Client: How does an antibody grip a patch where small, nonpolar side chains and exposed backbone lie beside charged groups? My target is a DUF4031 domain-containing protein from Alphaproteobacteria.

Target sequence: MTVYIDNARRHYRGMRMCHMVADSTEELFAMVDLIGVDRKHIQFRGLAKEHFDVCAAMRDKALAAGAVPVSSREIVRIMQSRNSS

Starting antibody Fv: VH: DVQLQESGPSLVKPSQTLSLTCSVTGDSIANDLWSWIRKFPGNRLEYMGFVLNKGKTRYNPSLKSRISITRDTSKNQYYLDLNSVTTEDTATYYCANLILGYWGQGTLVTVSA VL: DIVLTQSPATLSVTPGNSVSLSCRASQSILDALHWYQQKSHESPRLLIKYASELESGIPSRFSGSGSGTDFTLSINSVETEDFGMYFCQQPSGFPTTFGGGTKLEIK

Consultant: It has to cover the nonpolar surface without leaving buried polar groups unpaired. Every structure and binding effect I describe is computed, and none is measured. Numbering runs sequentially along each chain, not by an antibody scheme.

Client: What do heavy-chain Ile99Gln and light-chain Pro91Leu do in the first round?

Consultant: They come out behind the start in the prediction. Glutamine keeps isoleucine's contacts with target Asp60 and Lys61 but loses Ala64. Light-chain Gly93 also loses its backbone hydrogen bond to target Ala67. Either swap could be responsible.

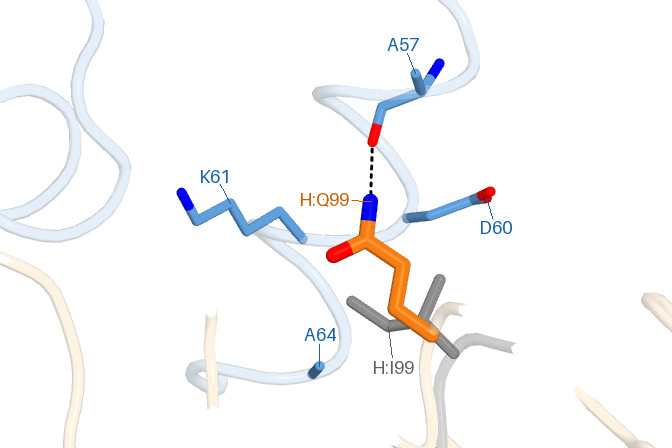
Heavy-chain Ile99Gln beside target Asp60, Lys61 and Ala64, with the old side chain gray, the new orange and target residues blue. Dashes in these pictures mark polar contacts in a single prediction; the text follows the consensus of the predictions, so the two can differ.

Client: And heavy-chain Thr57Ala and Ile99Gly with light-chain Pro91Lys and Phe94Thr?

Consultant: Far behind, with no reliable model of the complex. Glycine removes the side chain that lies against the target helix, a plausible but unisolated cause.

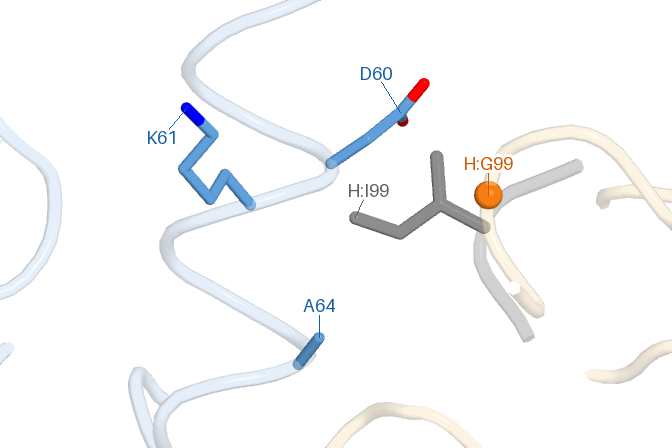
Heavy-chain Ile99Gly, overlaid on the earlier pose, near target Asp60, Lys61 and Ala64.

Client: What about heavy-chain Leu33Ala and Asn53His with light-chain Lys49Tyr and Tyr50His?

Consultant: The prediction puts them far behind and cannot place the antibody reliably. Originally, heavy-chain Leu33 covers target Ala64 and light-chain Tyr50 hydrogen-bonds to target Asp60. Shorter replacements may fail to reach.

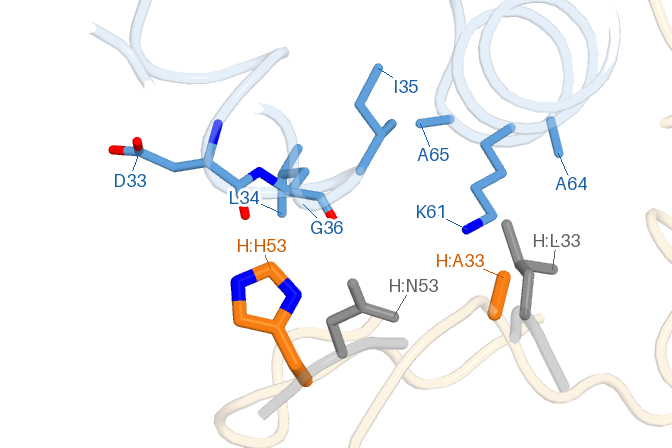
Heavy-chain Asn53His and Leu33Ala near target Leu34, Ile35, Lys61 and Ala64.

Client: Heavy-chain Phe50Met and Asn53His, plus light-chain Ile29Ser and Tyr50Phe?

Consultant: These also fall far behind, and the new contacts are uncertain. Phenylalanine lacks the hydroxyl that tyrosine offers target Asp60, which may contribute.

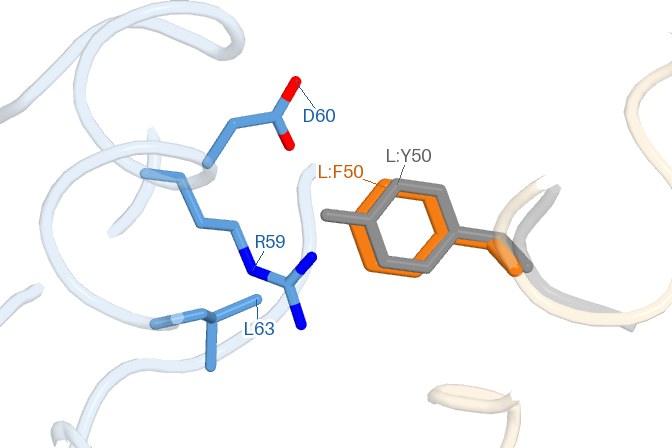
Light-chain Tyr50Phe beside target Arg59, Asp60 and Leu63.

Client: How do heavy-chain Ile99His and light-chain Ser92Ile fare?

Consultant: They trail by a wide margin, without a dependable structure. Serine fits against target Leu63 and Pro69, where isoleucine might crowd, and histidine may suit the helix poorly.

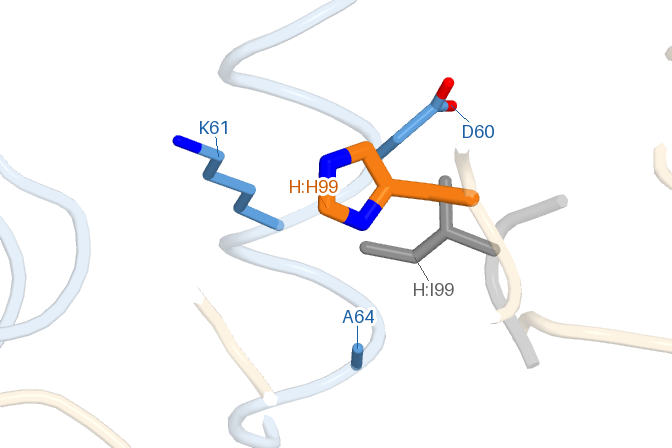
Heavy-chain Ile99His near target Asp60, Lys61 and Ala64.

Client: And light-chain Lys49Gln with Tyr50Pro?

Consultant: That pair lands far behind, its placement unresolved. Proline cannot reproduce tyrosine's hydrogen bond to target Asp60 and probably leaves target Leu63 less covered.

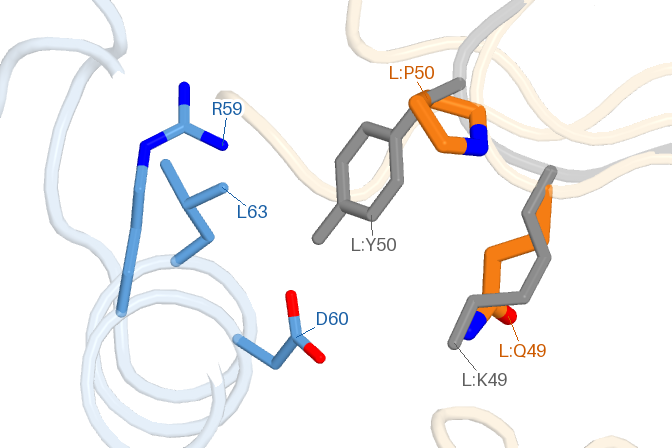
Light-chain Tyr50Pro and Lys49Gln, overlaid on the earlier pose, near target Asp60 and Leu63.

Client: What of heavy-chain Ile99Val with light-chain Ile29Met, Ser92Glu and Phe94Val?

Consultant: Far behind in the prediction, with no trustworthy arrangement. Glutamate would put a charge where serine meets nonpolar target Leu63 and Pro69, which could be costly.

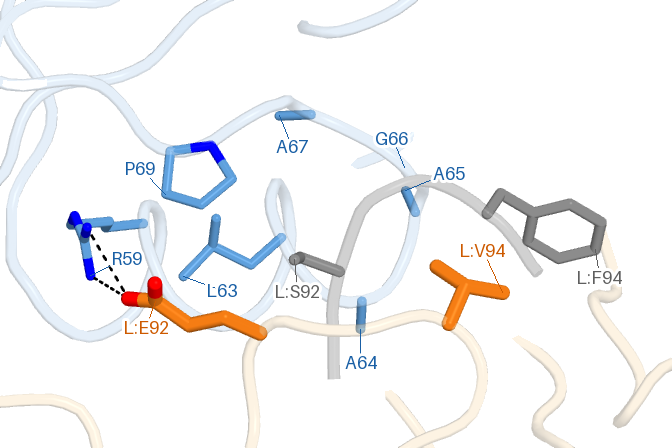
Light-chain Ser92Glu and Phe94Val near target Leu63, Gly66 and Pro69.

Client: Heavy-chain Ile99Leu with light-chain Tyr50Phe, Pro91Tyr and Phe94Val?

Consultant: This round ends far behind too, with no clear structure to explain why. The hydroxyl facing target Asp60 is gone again, but three other swaps share the suspicion.

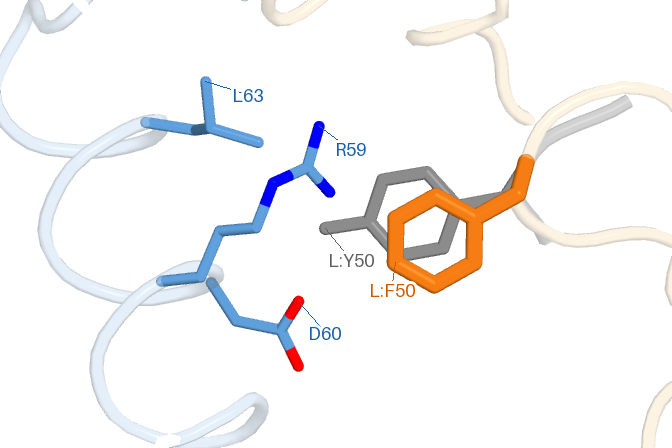
Light-chain Tyr50Phe, overlaid on the earlier pose, near target Asp60 and Leu63.

Client: What happens with light-chain Asp31Ser and Phe94Met?

Consultant: They come out far behind. Serine loses aspartate's glancing contacts with target Asn7 and Arg59, methionine only grazes target Gly66, and the backbone bond from light-chain Gly93 disappears. Such modest changes don't fully explain the drop.

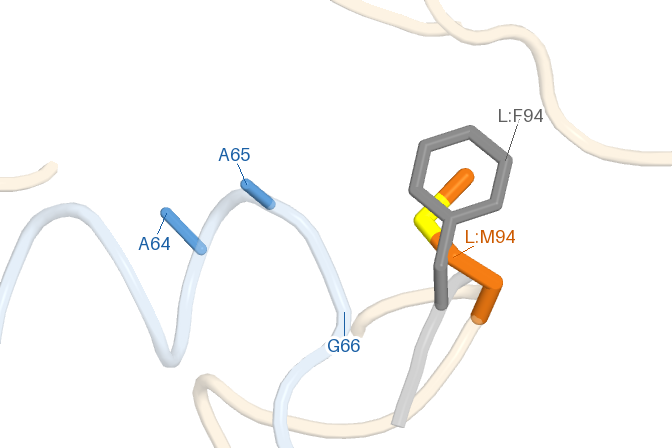
Light-chain Phe94Met beside target Ala64, Ala65 and Gly66.

Client: How about heavy-chain Ala30Thr, Asn53Ser and Ile99Ala with light-chain Leu30Tyr?

Consultant: The prediction leaves them far behind, with the complex too uncertain to read. Light-chain Leu30 lies against target Pro69 and Val70, where a tyrosine ring may not fit, and alanine probably gives up much of isoleucine's contact with the target helix.

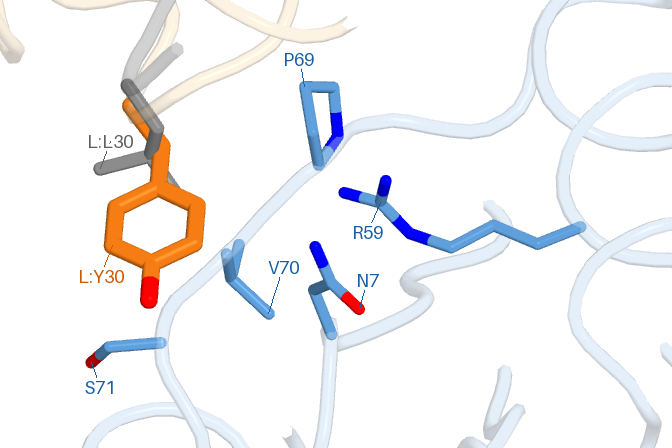
Light-chain Leu30Tyr near target Pro69, Val70 and Ser71.

Client: And heavy-chain Leu52Thr with light-chain Ala32Val?

Consultant: They come out ahead in the prediction and become the running best. Alanine only brushes target Pro69, whereas valine rests against both Leu63 and Pro69. That nonpolar cover may outweigh the loss of leucine's packing against target Leu34, Ile35 and Lys61, though neither swap is tested alone.

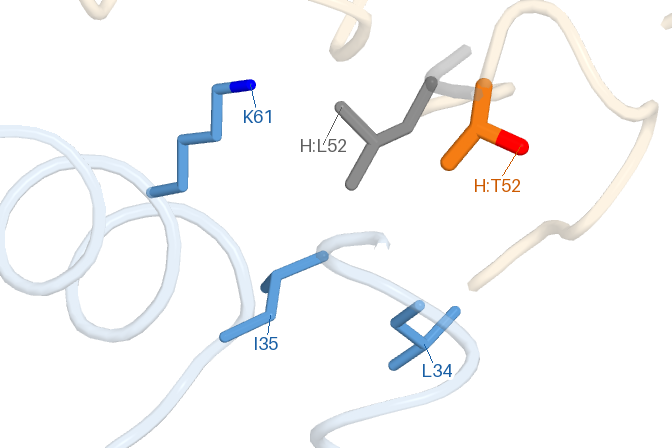
Heavy-chain Leu52Thr beside target Leu34, Ile35 and Lys61.

Client: Next, heavy-chain Thr52Ser and Arg58Leu with light-chain Val32Ile and Tyr50Arg?

Consultant: They fall behind the running best. Serine gains a hydrogen bond to the backbone of target Leu34, isoleucine keeps valine's contacts, and the new arginine forms a salt bridge with target Asp60. However, tyrosine's cover of target Leu63 goes, as does the hydrogen bond from heavy-chain Arg58 to the backbone of target Ala65. Those losses may exceed the gains.

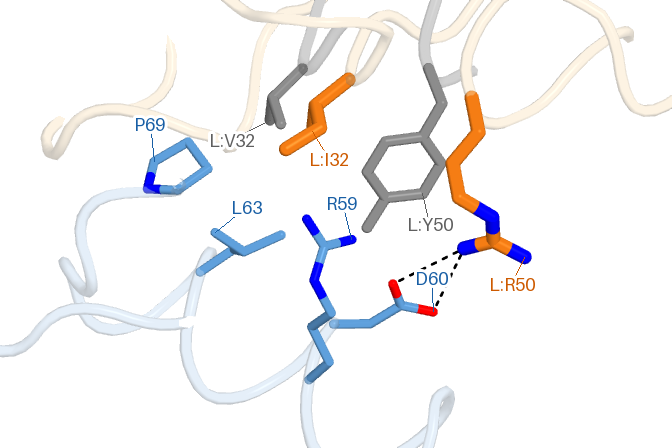
Light-chain Val32Ile and Tyr50Arg near target Asp60, Leu63 and Pro69.

Client: What about heavy-chain Leu33Thr with Arg58Leu?

Consultant: That pair comes out far behind. Heavy-chain Leu33 covers target Lys61 and Ala64, while threonine merely skims Lys61. The new leucine touches target Ala65 but cannot supply arginine's hydrogen bond, so both swaps plausibly cost something.

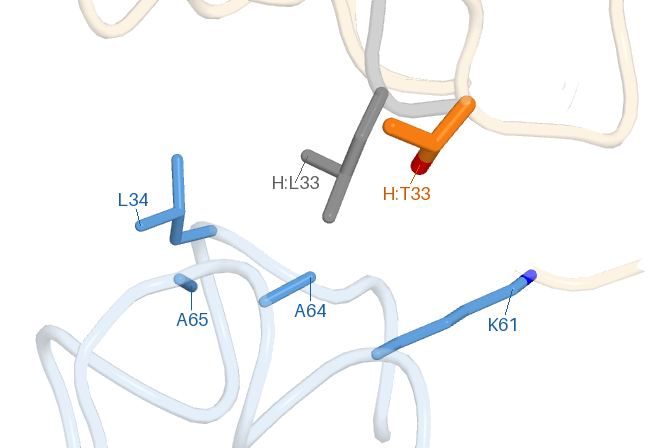
Heavy-chain Leu33Thr near target Lys61, Ala64 and Ala65.

Client: And light-chain Lys49Glu with Phe94His?

Consultant: Behind in the prediction. Lysine sits just within reach of target Asp60, whereas glutamate makes no lasting contact and may be repelled by the like charge. Phenylalanine brushes target Ala65 and Gly66, and histidine only Gly66.

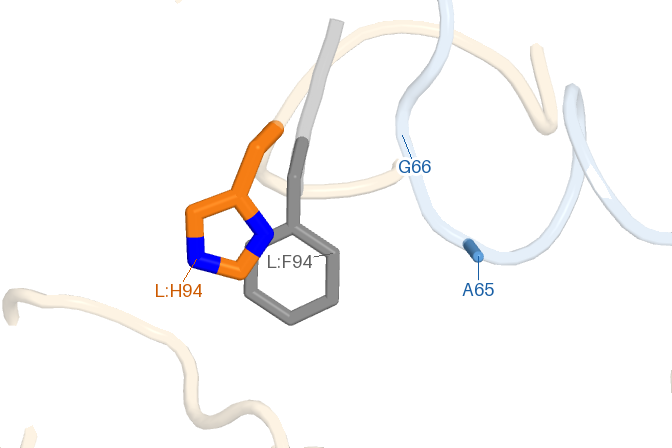
Light-chain Phe94His beside target Ala65 and Gly66.

Client: How do heavy-chain Leu33Asn and Phe50Ile do?

Consultant: They finish far behind, with no credible placement. Asparagine would put a polar amide where leucine covers target Ala64, which may be unfavorable. The ring resting on target Leu34 and Ala65 goes too, so the cause isn't isolated.

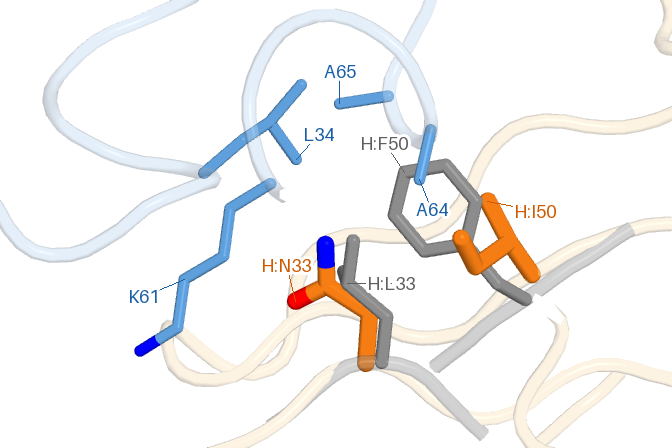
Heavy-chain Leu33Asn and Phe50Ile, overlaid on the earlier pose, near target Leu34, Lys61, Ala64 and Ala65.

Client: Heavy-chain Leu100Lys with light-chain Ser92Ala?

Consultant: This round comes out ahead, and both swaps join the running best. Alanine keeps serine's contact with target Pro69, and light-chain Phe94 settles against target Gly66, although the backbone bond from light-chain Gly93 is lost. Neither residue at heavy-chain position 100 touches the target consistently. Removing a hydroxyl beside proline may help, but the contacts don't clearly explain the gain.

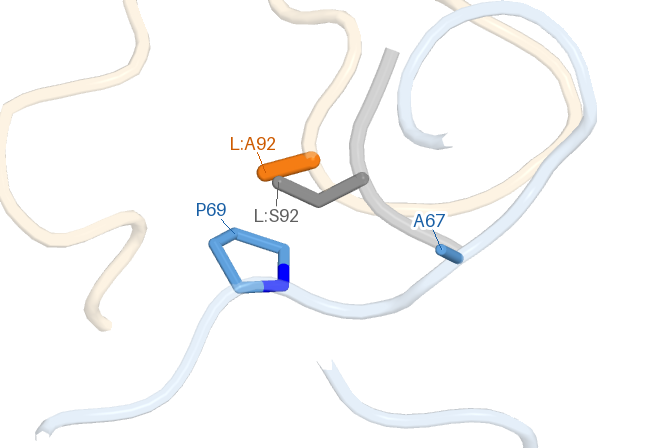
Light-chain Ser92Ala beside target Ala67 and Pro69.

Client: What of heavy-chain Phe50Ile, Asn53Tyr and Arg58Lys with light-chain Phe94Trp?

Consultant: The prediction puts them ahead, and all four carry forward. Where asparagine has no lasting contact, tyrosine lies on target Ile35 and Gly36 and hydrogen-bonds to Lys61. Tryptophan extends the cover of target Gly66 to Ala65. Lysine preserves the bond to the backbone of target Ala65, and isoleucine keeps Ala65 while losing Leu34. The new rings probably suit the open surface around these glycines, but the credit belongs to the set.

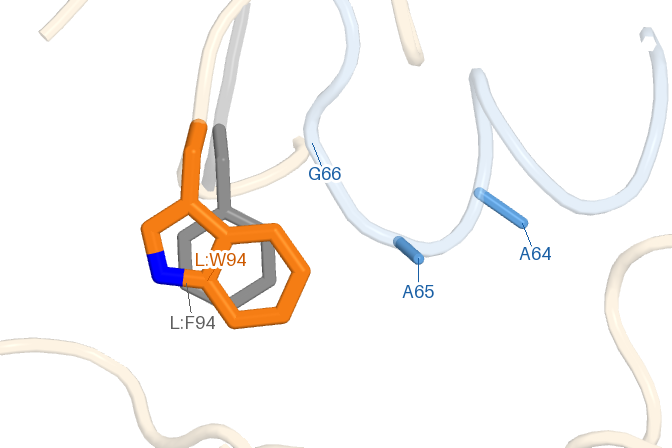
Light-chain Phe94Trp beside target Ala64, Ala65 and Gly66.

Client: And heavy-chain Leu33Ile, Tyr53Asn and Thr57Leu with light-chain Pro91Ala?

Consultant: They come out behind. Asparagine loses tyrosine's hydrogen bond and only grazes target Ile35 and Gly36. Isoleucine keeps target Lys61 but loses Ala64 and Ala65, suggesting that shape matters there. The other two swaps leave their faint contacts unchanged.

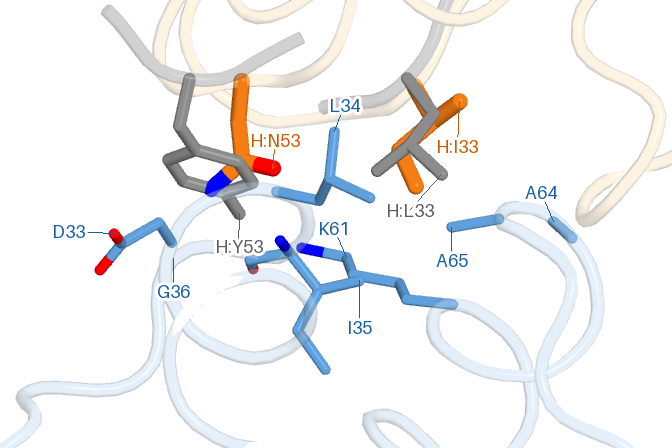
Heavy-chain Tyr53Asn and Leu33Ile near target Ile35, Gly36, Lys61, Ala64 and Ala65.

Client: Which design is best overall?

Consultant: The one from round seventeen, far ahead of the start in the prediction and with a confidently modelled interface. It carries heavy-chain Phe50Ile, Leu52Thr, Asn53Tyr, Arg58Lys and Leu100Lys, plus light-chain Ala32Val, Ser92Ala and Phe94Trp.

Final antibody Fv: VH: DVQLQESGPSLVKPSQTLSLTCSVTGDSIANDLWSWIRKFPGNRLEYMGIVTYKGKTKYNPSLKSRISITRDTSKNQYYLDLNSVTTEDTATYYCANLIKGYWGQGTLVTVSA VL: DIVLTQSPATLSVTPGNSVSLSCRASQSILDVLHWYQQKSHESPRLLIKYASELESGIPSRFSGSGSGTDFTLSINSVETEDFGMYFCQQPAGWPTTFGGGTKLEIK

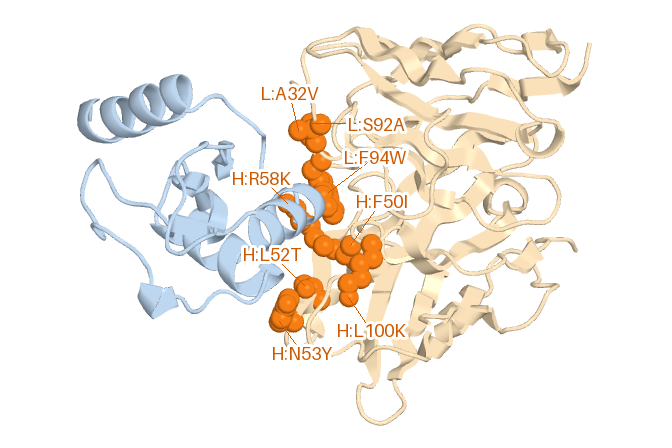
The whole final complex, with the target pale blue, the binder pale orange and side chains that differ from the start as orange spheres.

Client: So what does this target want from a binder?

Consultant: The predictions favor well-fitted aliphatic cover: heavy-chain Leu33 and Ile99 over target Lys61 and Ala64, and light-chain Leu30, Val32 and Ala92 around target Pro69. They favor broad rings beside the target's glycines, with heavy-chain Tyr53 at Gly36 and light-chain Trp94 at Gly66. They also favor paired polar groups: light-chain Tyr50 and Lys49 meet target Asp60, while heavy-chain Thr52 and Lys58 hydrogen-bond to the target backbone at Leu34 and Ala65.

Because the swaps always come in groups, the cautions are inferences. Avoid replacing heavy-chain Leu33 or Ile99, even with similar side chains, removing the donor at heavy-chain position 58, or giving up light-chain Tyr50. On the light chain, also avoid an acid at position 49, bulk or charge at 92, and a smaller side chain at 94.